Interviewer: Which surface of the target does the binder cover?

Designer: A largely helical face of a PadR N-terminal domain-containing transcription regulator, where acidic side chains surround a few nonpolar ones. The binder is a nanobody. Every structure here, and every verdict on whether binding rises, falls or holds, is computed rather than measured.

Interviewer: The target sequence is: MMNIEEYMKTEITNKLISTPMKLLLIIGLLYEETQEWPGVSEIYTQINRNTHVWYNWQDFFLQQGLIEIKETKSAVGSTKKIVILTEKGRKIYELLKDCMDRLALIENEK

The starting nanobody, numbered sequentially rather than by an antibody scheme, is: QVQLQESGGGLVQAGGSLRLSCAASGNNFSLNPYGWYRQAPGKEREFVAAITSKGTTLYADSVKGRFTISRDNAKNTVYLQMNSLKPEDTAVYYCASLLTGYWGQGTQVTVSS

Predicted complex (target, then binder):
Amino acid sequence: MMNIEEYMKTEITNKLISTPMKLLLIIGLLYEETQEWPGVSEIYTQINRNTHVWYNWQDFFLQQGLIEIKETKSAVGSTKKIVILTEKGRKIYELLKDCMDRLALIENEK
Amino acid sequence: QVQLQESGGGLVQAGGSLRLSCAASGNNFSLNPYGWYRQAPGKEREFVAAITSKGTTLYADSVKGRFTISRDNAKNTVYLQMNSLKPEDTAVYYCASLLTGYWGQGTQVTVSS
């Protein structure tokens, strides 16, 4: 499983990236690593299972059209919620990822 | 965990060319930005070039037009093509995985006049 902390080790990146930006980055990075959109439980793992962090922002992401949530069935029949970036959400994710890359370059300049 | 191994350094005459390689082991190569840094004797380590996960490049002013950074995601490798080398390019060159903070051990480049 991906550890987002490995991608955000620089102090500038970690301190300047807001909580909702980190959540969008988590969704997109999990997709790029696995080629599957993450379940809410996989997002919880990346935020130390602080579920309030996710639910504080879920409605905003839905209202702004950045994500969709789809329900599916697990192999044992339980319901899973899958979080999918929309086309708008993907565009914003890519800008944020590029910003994160550039901040890391700046922090490592001497 | 990512391990980085540089290769391709050596001795070259001024005006010559070298191509450095940085082989990355581990997962998620395509998600990481990479950079090349160098350290000459008695000097601080300095930035040379970087490439983002999306392929955008950045260069130090001292190497623009002479050096080219590239990546091959299928081979998990970052390259630094160094042309028109000058004696002041003499240094140990390091590859770094910038968001994860891993560094290689370095490869020596020596440019003789």
């Amino acid at each position: 499983m991906m550890n987002i902390e490995e991608y955000m080790k620089t102090e500038i990146t970690n301190k300047l990236i807001s909580t909702p930006m980190k959540l969008l980055l988590i969704i997109g990075l999990l997709y790029e690593e696995t080629q599957e959109w993450p379940g809410v439980s996989e997002i919880y793992t990346q935020i130390n299972r602080n579920t309030h962090v996710w639910y504080n922002w879920q409605d905003f992401f839905l209202q702004q059209g950045l994500i969709e949530i789809k329900e599916t069935k697990s192999a044992v029949g339980s319901t899973k919620k899958i979080v999918i970036l929309t086309e708008k959400g993907r565009k914003i994710y890519e800008l944020l990822k590029d910003c994160m890359d550039r901040l890391a370059l700046i922090e490592n300049e001497k | 965990q990512v391990q980085l191994q540089e290769s391709g350094g050596g001795l070259v005459q001024a005006g010559g060319s070298l191509r450095l390689s940085c082989a990355a082991s581990g997962n998620n190569f395509s998600l990481n930005p990479y950079g090349w840094y160098r350290q000459a004797p008695g000097k601080e380590r300095e930035f040379v070039a970087a490439i983002t996960s999306k392929g955008t490049t950045l260069y130090a002013d001292s190497v623009k037009g002479r050096f080219t950074i590239s990546r091959d995601n299928a081979k998990n490798t970052v390259y630094l093509q160094m042309n028109s080398l000058k004696p002041e390019d003499t240094a140990v060159y390091y590859c770094a995985s910038l968001l994860t903070g891993y560094w290689g051990q370095g490869t020596q480049v020596t440019v003789s006049s």

In round one, true or false: lysine in place of Leu31, with leucine in place of Tyr102, would favor binding.

Designer: False; binding is predicted to weaken, and no reliable pose emerges. Leu31, in CDR1, lies against the target's Tyr7, Glu32 and Glu33, while Tyr102, in CDR3, hydrogen-bonds to its Glu6. Leucine cannot make that bond, but either mutation could be responsible.

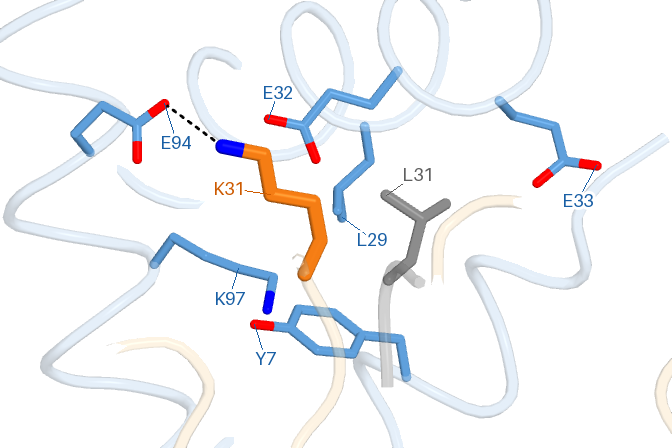
Lysine in place of Leu31 near target Tyr7, Glu32 and Glu33, with the old side chain gray, the new one orange and target residues blue. Dashes in these pictures mark polar contacts in a single prediction; only those that persist from model to model count as bonds in the text.

Interviewer: Would tyrosine in place of Leu31, with phenylalanine in place of Leu98, help or hurt?

Designer: Hurt, by the prediction. Leu98, in CDR3, rests on the target's Leu105 and Asn108. Two rigid rings may be too bulky where leucines fit, though the placement is too uncertain to tell.

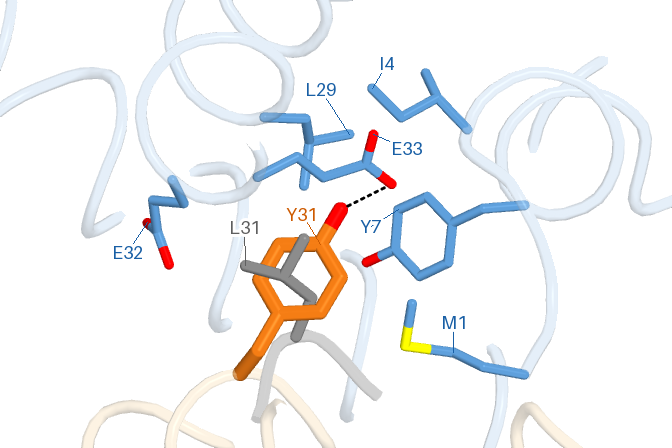
Tyrosine in place of Leu31, near target Tyr7, Leu29 and Glu32.

Interviewer: What consequence do methionine in place of Ala50 and glycine in place of Ser53 have?

Designer: Predicted binding becomes weaker, without a dependable pose. Both sit in CDR2. Ala50 touches the target's Leu105, perhaps leaving little room for methionine. Ser53 hydrogen-bonds to target Lys97 and Asp101, and glycine lacks its hydroxyl.

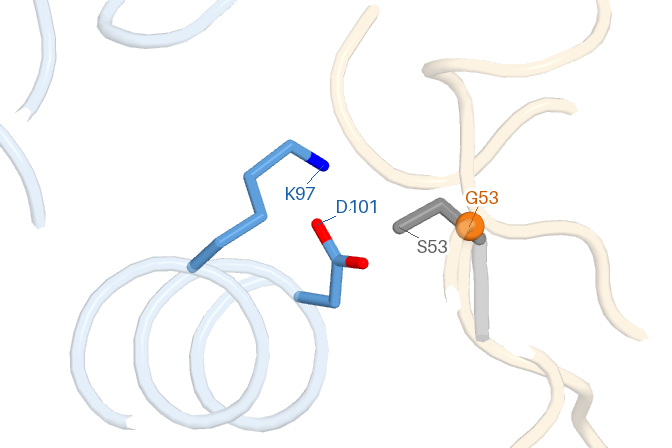
Glycine in place of Ser53, near target Lys97 and Asp101.

Interviewer: Is phenylalanine in place of Leu98, with glutamate in place of Leu99, a downgrade?

Designer: Yes, a predicted downgrade, with the docking unresolved. Leu99 nestles against the target's Tyr7, Met100 and Ala104. Glutamate would bring negative charge into that mostly nonpolar patch beside target Asp101, a plausible penalty.

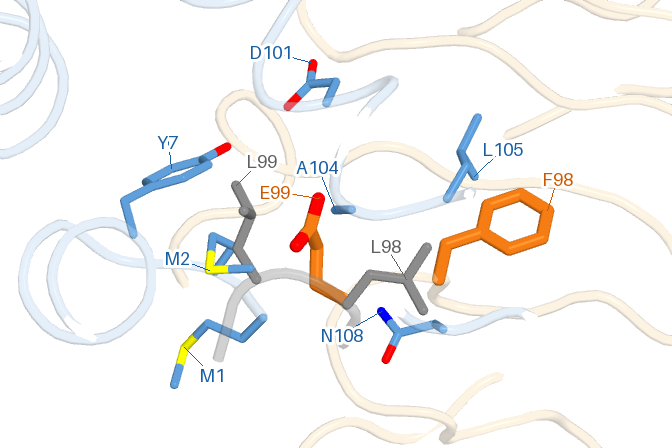
Phenylalanine in place of Leu98 and glutamate in place of Leu99, near target Tyr7, Asp101 and Leu105.

Interviewer: True or false: tryptophan in place of Asn28, with lysine in place of Thr52, would favor binding.

Designer: False; it is expected to disfavor binding. Asn28, in CDR1, hydrogen-bonds to the target's Tyr7, and Thr52, in CDR2, leans on its Asp101. Lysine might seem suited to an aspartate, but both replacements are much larger, and no trustworthy arrangement appears.

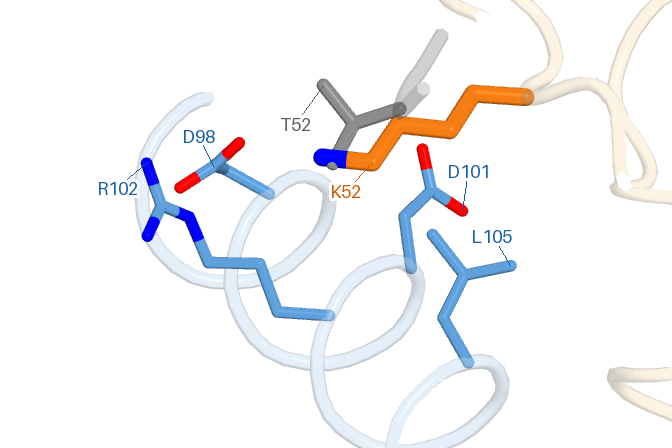
Lysine in place of Thr52, near target Asp98, Asp101 and Arg102.

Interviewer: Would tyrosine in place of Leu31 help or hurt alongside phenylalanine in place of Leu99?

Designer: Hurt, computationally. Both leucines flank the target's Tyr7, and with rings there the nanobody finds no convincing position. Tyr31 has also lost with another partner, so this says little about Phe99 alone.

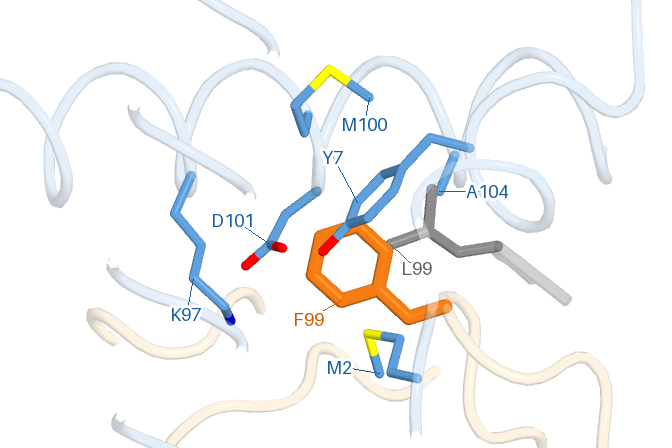
Phenylalanine in place of Leu99, near target Tyr7, Met100 and Ala104.

Interviewer: What follows from valine in place of Leu31 and aspartate in place of Ser53?

Designer: Weaker modelled binding, and an uncertain pose. Valine has less reach than leucine, and aspartate would put an acid where serine bonds to the target's Asp101, probably inviting repulsion.

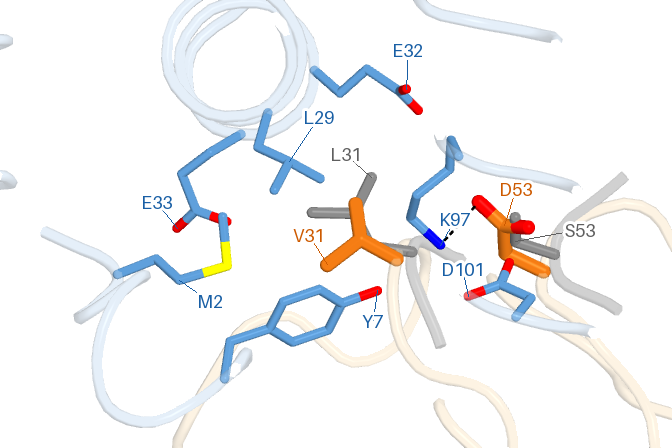
Valine in place of Leu31 and aspartate in place of Ser53, near target Tyr7, Lys97 and Asp101.

Interviewer: Should tyrosine in place of Ala50, with isoleucine in place of Leu99, count as a downgrade?

Designer: Yes, as predicted, so the start remains the parent sequence. Tyrosine may crowd the target's Leu105, and isoleucine branches closer to the backbone than leucine. Without a credible pose, neither explanation can be checked.

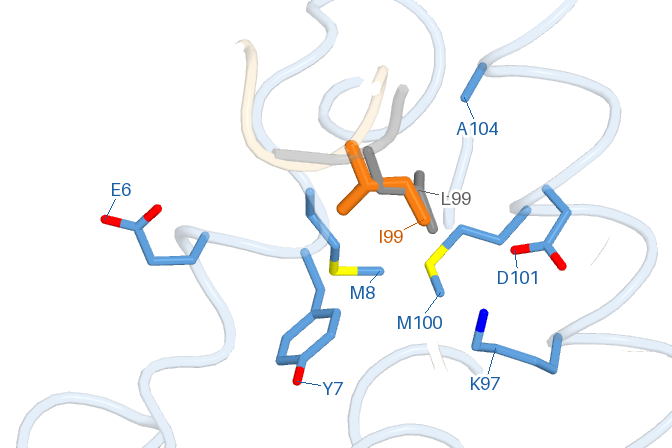
Isoleucine in place of Leu99, laid onto the earlier design's pose, near target Tyr7, Met100 and Ala104.

Interviewer: True or false: arginine in place of Ser30, with tyrosine in place of Leu99, would favor binding.

Designer: True, with a large predicted gain, and both enter the parent sequence. Ser30, in CDR1, has no lasting contact, whereas arginine hydrogen-bonds to the backbone of target Glu32. Tyr99 keeps leucine's packing and adds hydrogen bonds to the target's Asp101 side chain and its Met100 and Asp101 backbone. A ring with a polar tip seems to suit this mixed patch, although the mutations share the credit. The binder's Thr52 also gains a bond to target Asp98, while Tyr102 releases target Glu6.

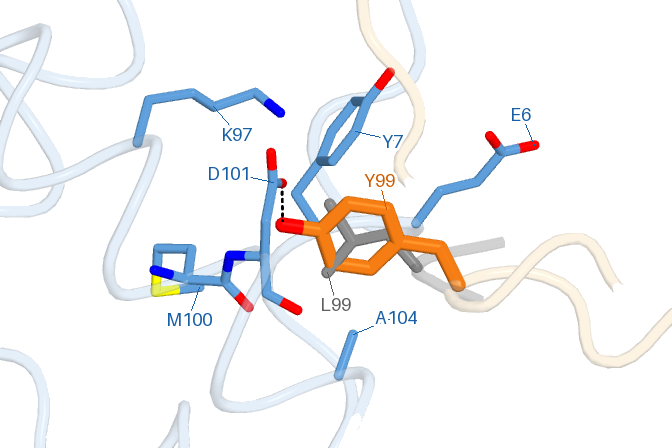
Tyrosine in place of Leu99, near target Tyr7, Met100, Asp101 and Ala104.

Interviewer: On that new parent sequence, would valine in place of Leu31, with serine in place of Leu98, help or hurt?

Designer: Hurt, the prediction says. Val31 keeps leucine's contacts and adds the target's Met2. Ser98 loses the packing and backbone hydrogen bond to target Asn108, and the binder's Phe47 leaves target Leu105. A looser hold on that helix may be the cost.

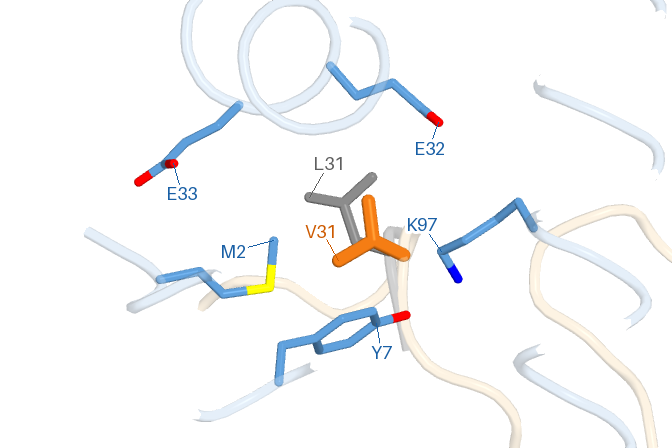
Valine in place of Leu31, near target Met2, Glu32 and Lys97.

Interviewer: What consequence do methionine in place of Leu31 and tyrosine in place of Ser53 have?

Designer: Binding is computed to weaken. Met31 touches more of the target, including Met2, Tyr7 and Leu29. But Tyr53 only grazes target Lys97 and Asp101, giving up serine's hydrogen bonds, and Thr52 loses its bond to target Asp98. The added packing apparently cannot replace those polar links.

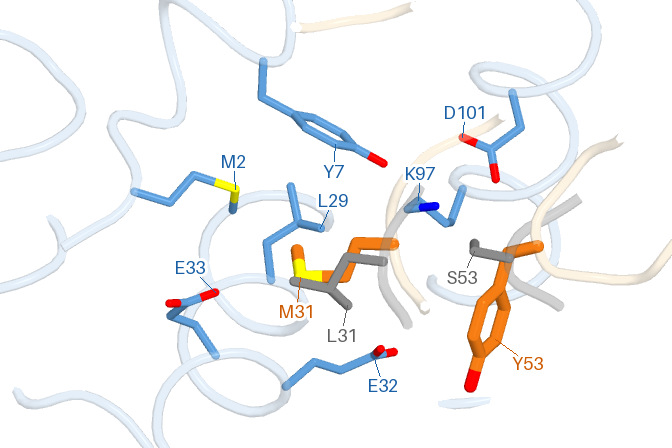
Methionine in place of Leu31 and tyrosine in place of Ser53, near target Tyr7, Lys97 and Asp101.

Interviewer: Is serine in place of Arg30, with glycine in place of Tyr99, a downgrade?

Designer: Yes, a steep predicted one, leaving no well-defined pose. Serine undoes the arginine's reach to target Glu32, and glycine removes the entire side chain that lies against target Tyr7, Met100, Asp101 and Ala104.

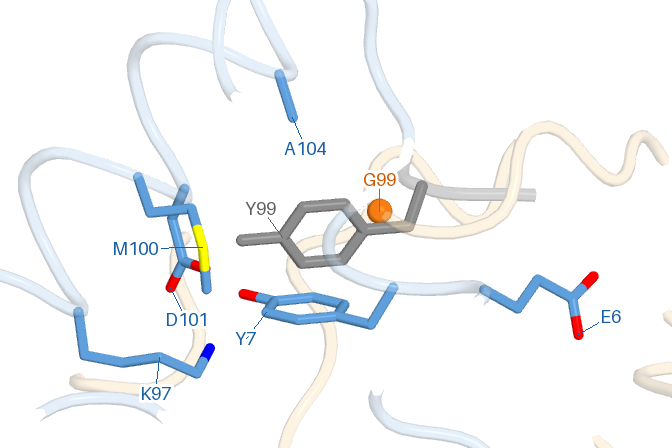
Glycine in place of Tyr99, near target Tyr7, Met100 and Asp101.

Interviewer: True or false: glycine in place of Leu98, with glutamine in place of Thr100, would favor binding.

Designer: True in the model, and both are carried forward. Gly98 largely gives up leucine's contacts with target Ala104, Leu105 and Asn108. Gln100 merely brushes target Glu6 and Tyr7, where threonine has no steady partner. Those contacts do not explain the gain. Glycine may let CDR3 settle differently, since the binder's Ser97 now makes a backbone hydrogen bond to target Asn108 and Pro33 reaches target Leu105.

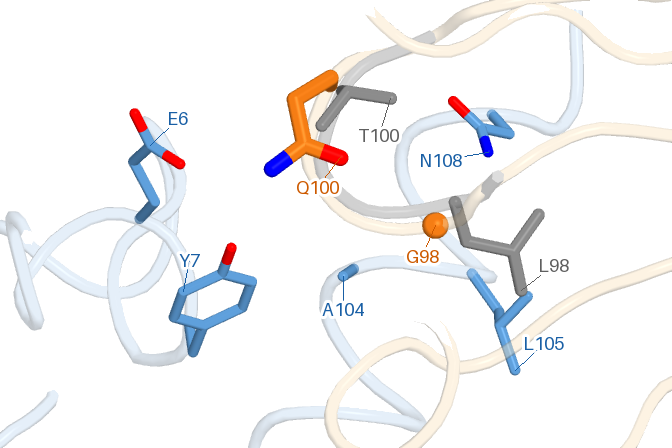
Glycine in place of Leu98 and glutamine in place of Thr100, near target Tyr7, Leu105 and Asn108.

Interviewer: Would serine in place of Asn28, with glutamine in place of Tyr99, help or hurt?

Designer: It is expected to hurt. Ser28 loses asparagine's contact with the target's Tyr7. Gln99 still hydrogen-bonds to target Asp101 and the Met100 backbone, but surrenders much of the ring's packing, including target Met8, Thr10 and Ala104. Hydrogen bonding alone seems insufficient here, though Ser28 may contribute to the loss.

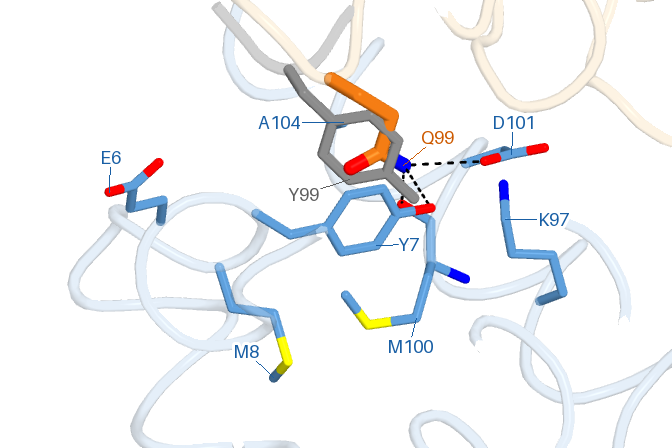
Glutamine in place of Tyr99, near target Tyr7, Met100, Asp101 and Ala104.

Interviewer: What do arginine in place of Leu58 and alanine in place of Ser97 do to binding?

Designer: It becomes stronger in the prediction, and both join the parent sequence. Leu58, in CDR2, rests against the target's Arg102; arginine instead forms a salt bridge with target Glu109, the likeliest source of the gain. Ala97 preserves the backbone bond to target Asn108, which needs no hydroxyl. The binder's Asn32 and Gln100 also gain contacts with target Tyr7.

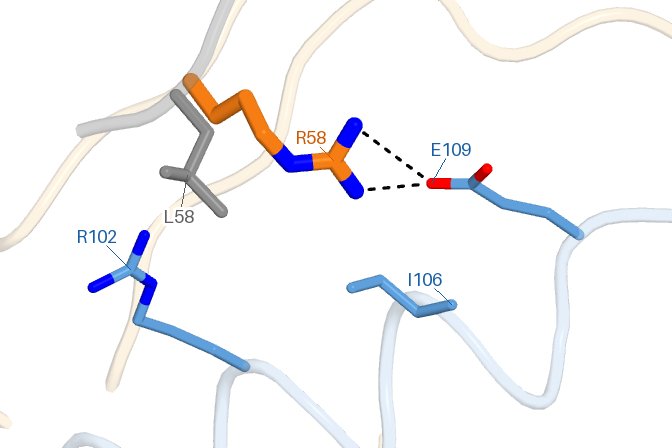
Arginine in place of Leu58, near target Arg102, Ile106 and Glu109.

Interviewer: Should proline in place of Arg30, with arginine in place of Thr52, be considered a downgrade?

Designer: Yes, a large computed downgrade. Pro30 loses the bond to target Glu32 and may distort CDR1, since Asn28 and Asn32 lose their backbone bonds to target Tyr7. Arg52 trades threonine's hydrogen bond to target Asp98 for a salt bridge, but brings positive charge close to target Arg102. The binder's Lys54 also loses its salt bridge to target Glu32.

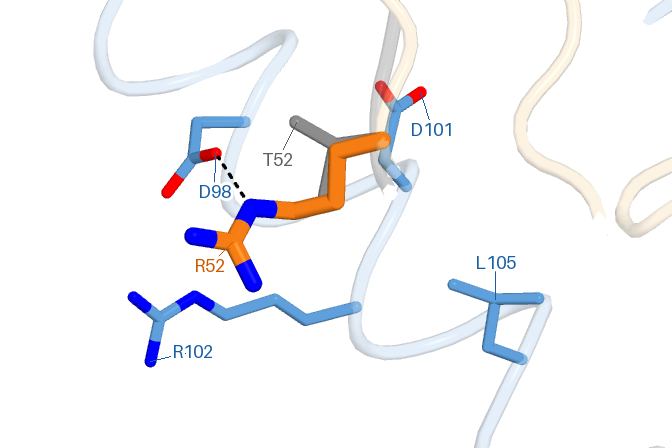
Arginine in place of Thr52, near target Asp98, Asp101 and Arg102.

Interviewer: True or false: glycine in place of Leu31, with glycine in place of Ala97, would favor binding.

Designer: False; predicted binding falls. Gly31 keeps the backbone bond to target Lys97 but loses leucine's packing against target Met2, Tyr7, Leu29 and Glu32. Gly97 lets go of target Asn108, and Arg30 of target Glu32. Both loops may become too flexible.

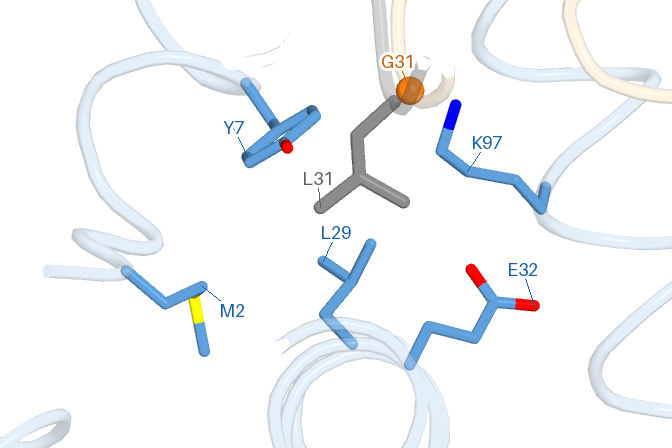
Glycine in place of Leu31, near target Met2, Tyr7, Leu29 and Glu32.

Interviewer: Which design comes out best overall?

Designer: The one carrying Arg30, Arg58, Ala97, Gly98, Tyr99 and Gln100, predicted to bind far better than the start, with a confidently modelled interface.

Its sequence is: QVQLQESGGGLVQAGGSLRLSCAASGNNFRLNPYGWYRQAPGKEREFVAAITSKGTTRYADSVKGRFTISRDNAKNTVYLQMNSLKPEDTAVYYCAAGYQGYWGQGTQVTVSS

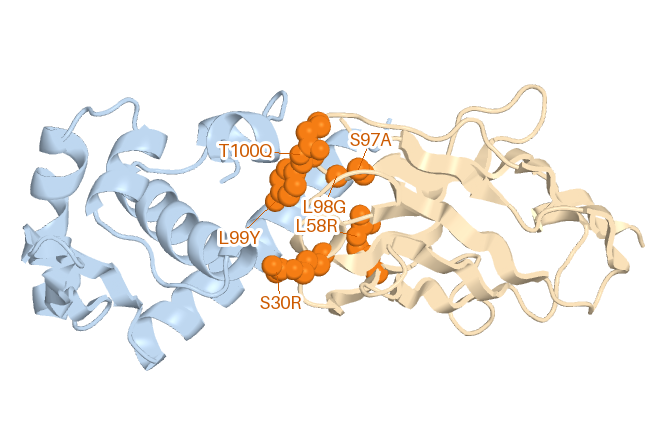
The whole final complex, with the target pale blue, the binder pale orange and side chains that differ from the start as orange spheres.

Interviewer: What does this target want from a binder?

Designer: The predictions favor an interface centered on the target's Tyr7 and its helix from Glu94 to Asn108. At binder position 99 they favor tyrosine, which both packs and hydrogen-bonds around target Asp101. Leu31 supplies nonpolar packing, while the small, polar Thr52 and Ser53 bond to target Asp98, Lys97 and Asp101. Positive side chains suit the edges: Arg30 reaches the target's Glu32 backbone, Lys54 pairs with its Glu32 and Glu94, and Arg58 with its Glu109. In CDR3, Ala97, Gly98 and Gln100 accompany hydrogen bonds to target Asn108, Tyr7 and Lys9.

The predictions disfavor bulk at binder positions 50 and 53, positive charge at 52, acids at 53 or 99, proline at 30, and replacing Asn28 or Leu31. Since every mutation comes paired with another, each of these preferences remains an inference.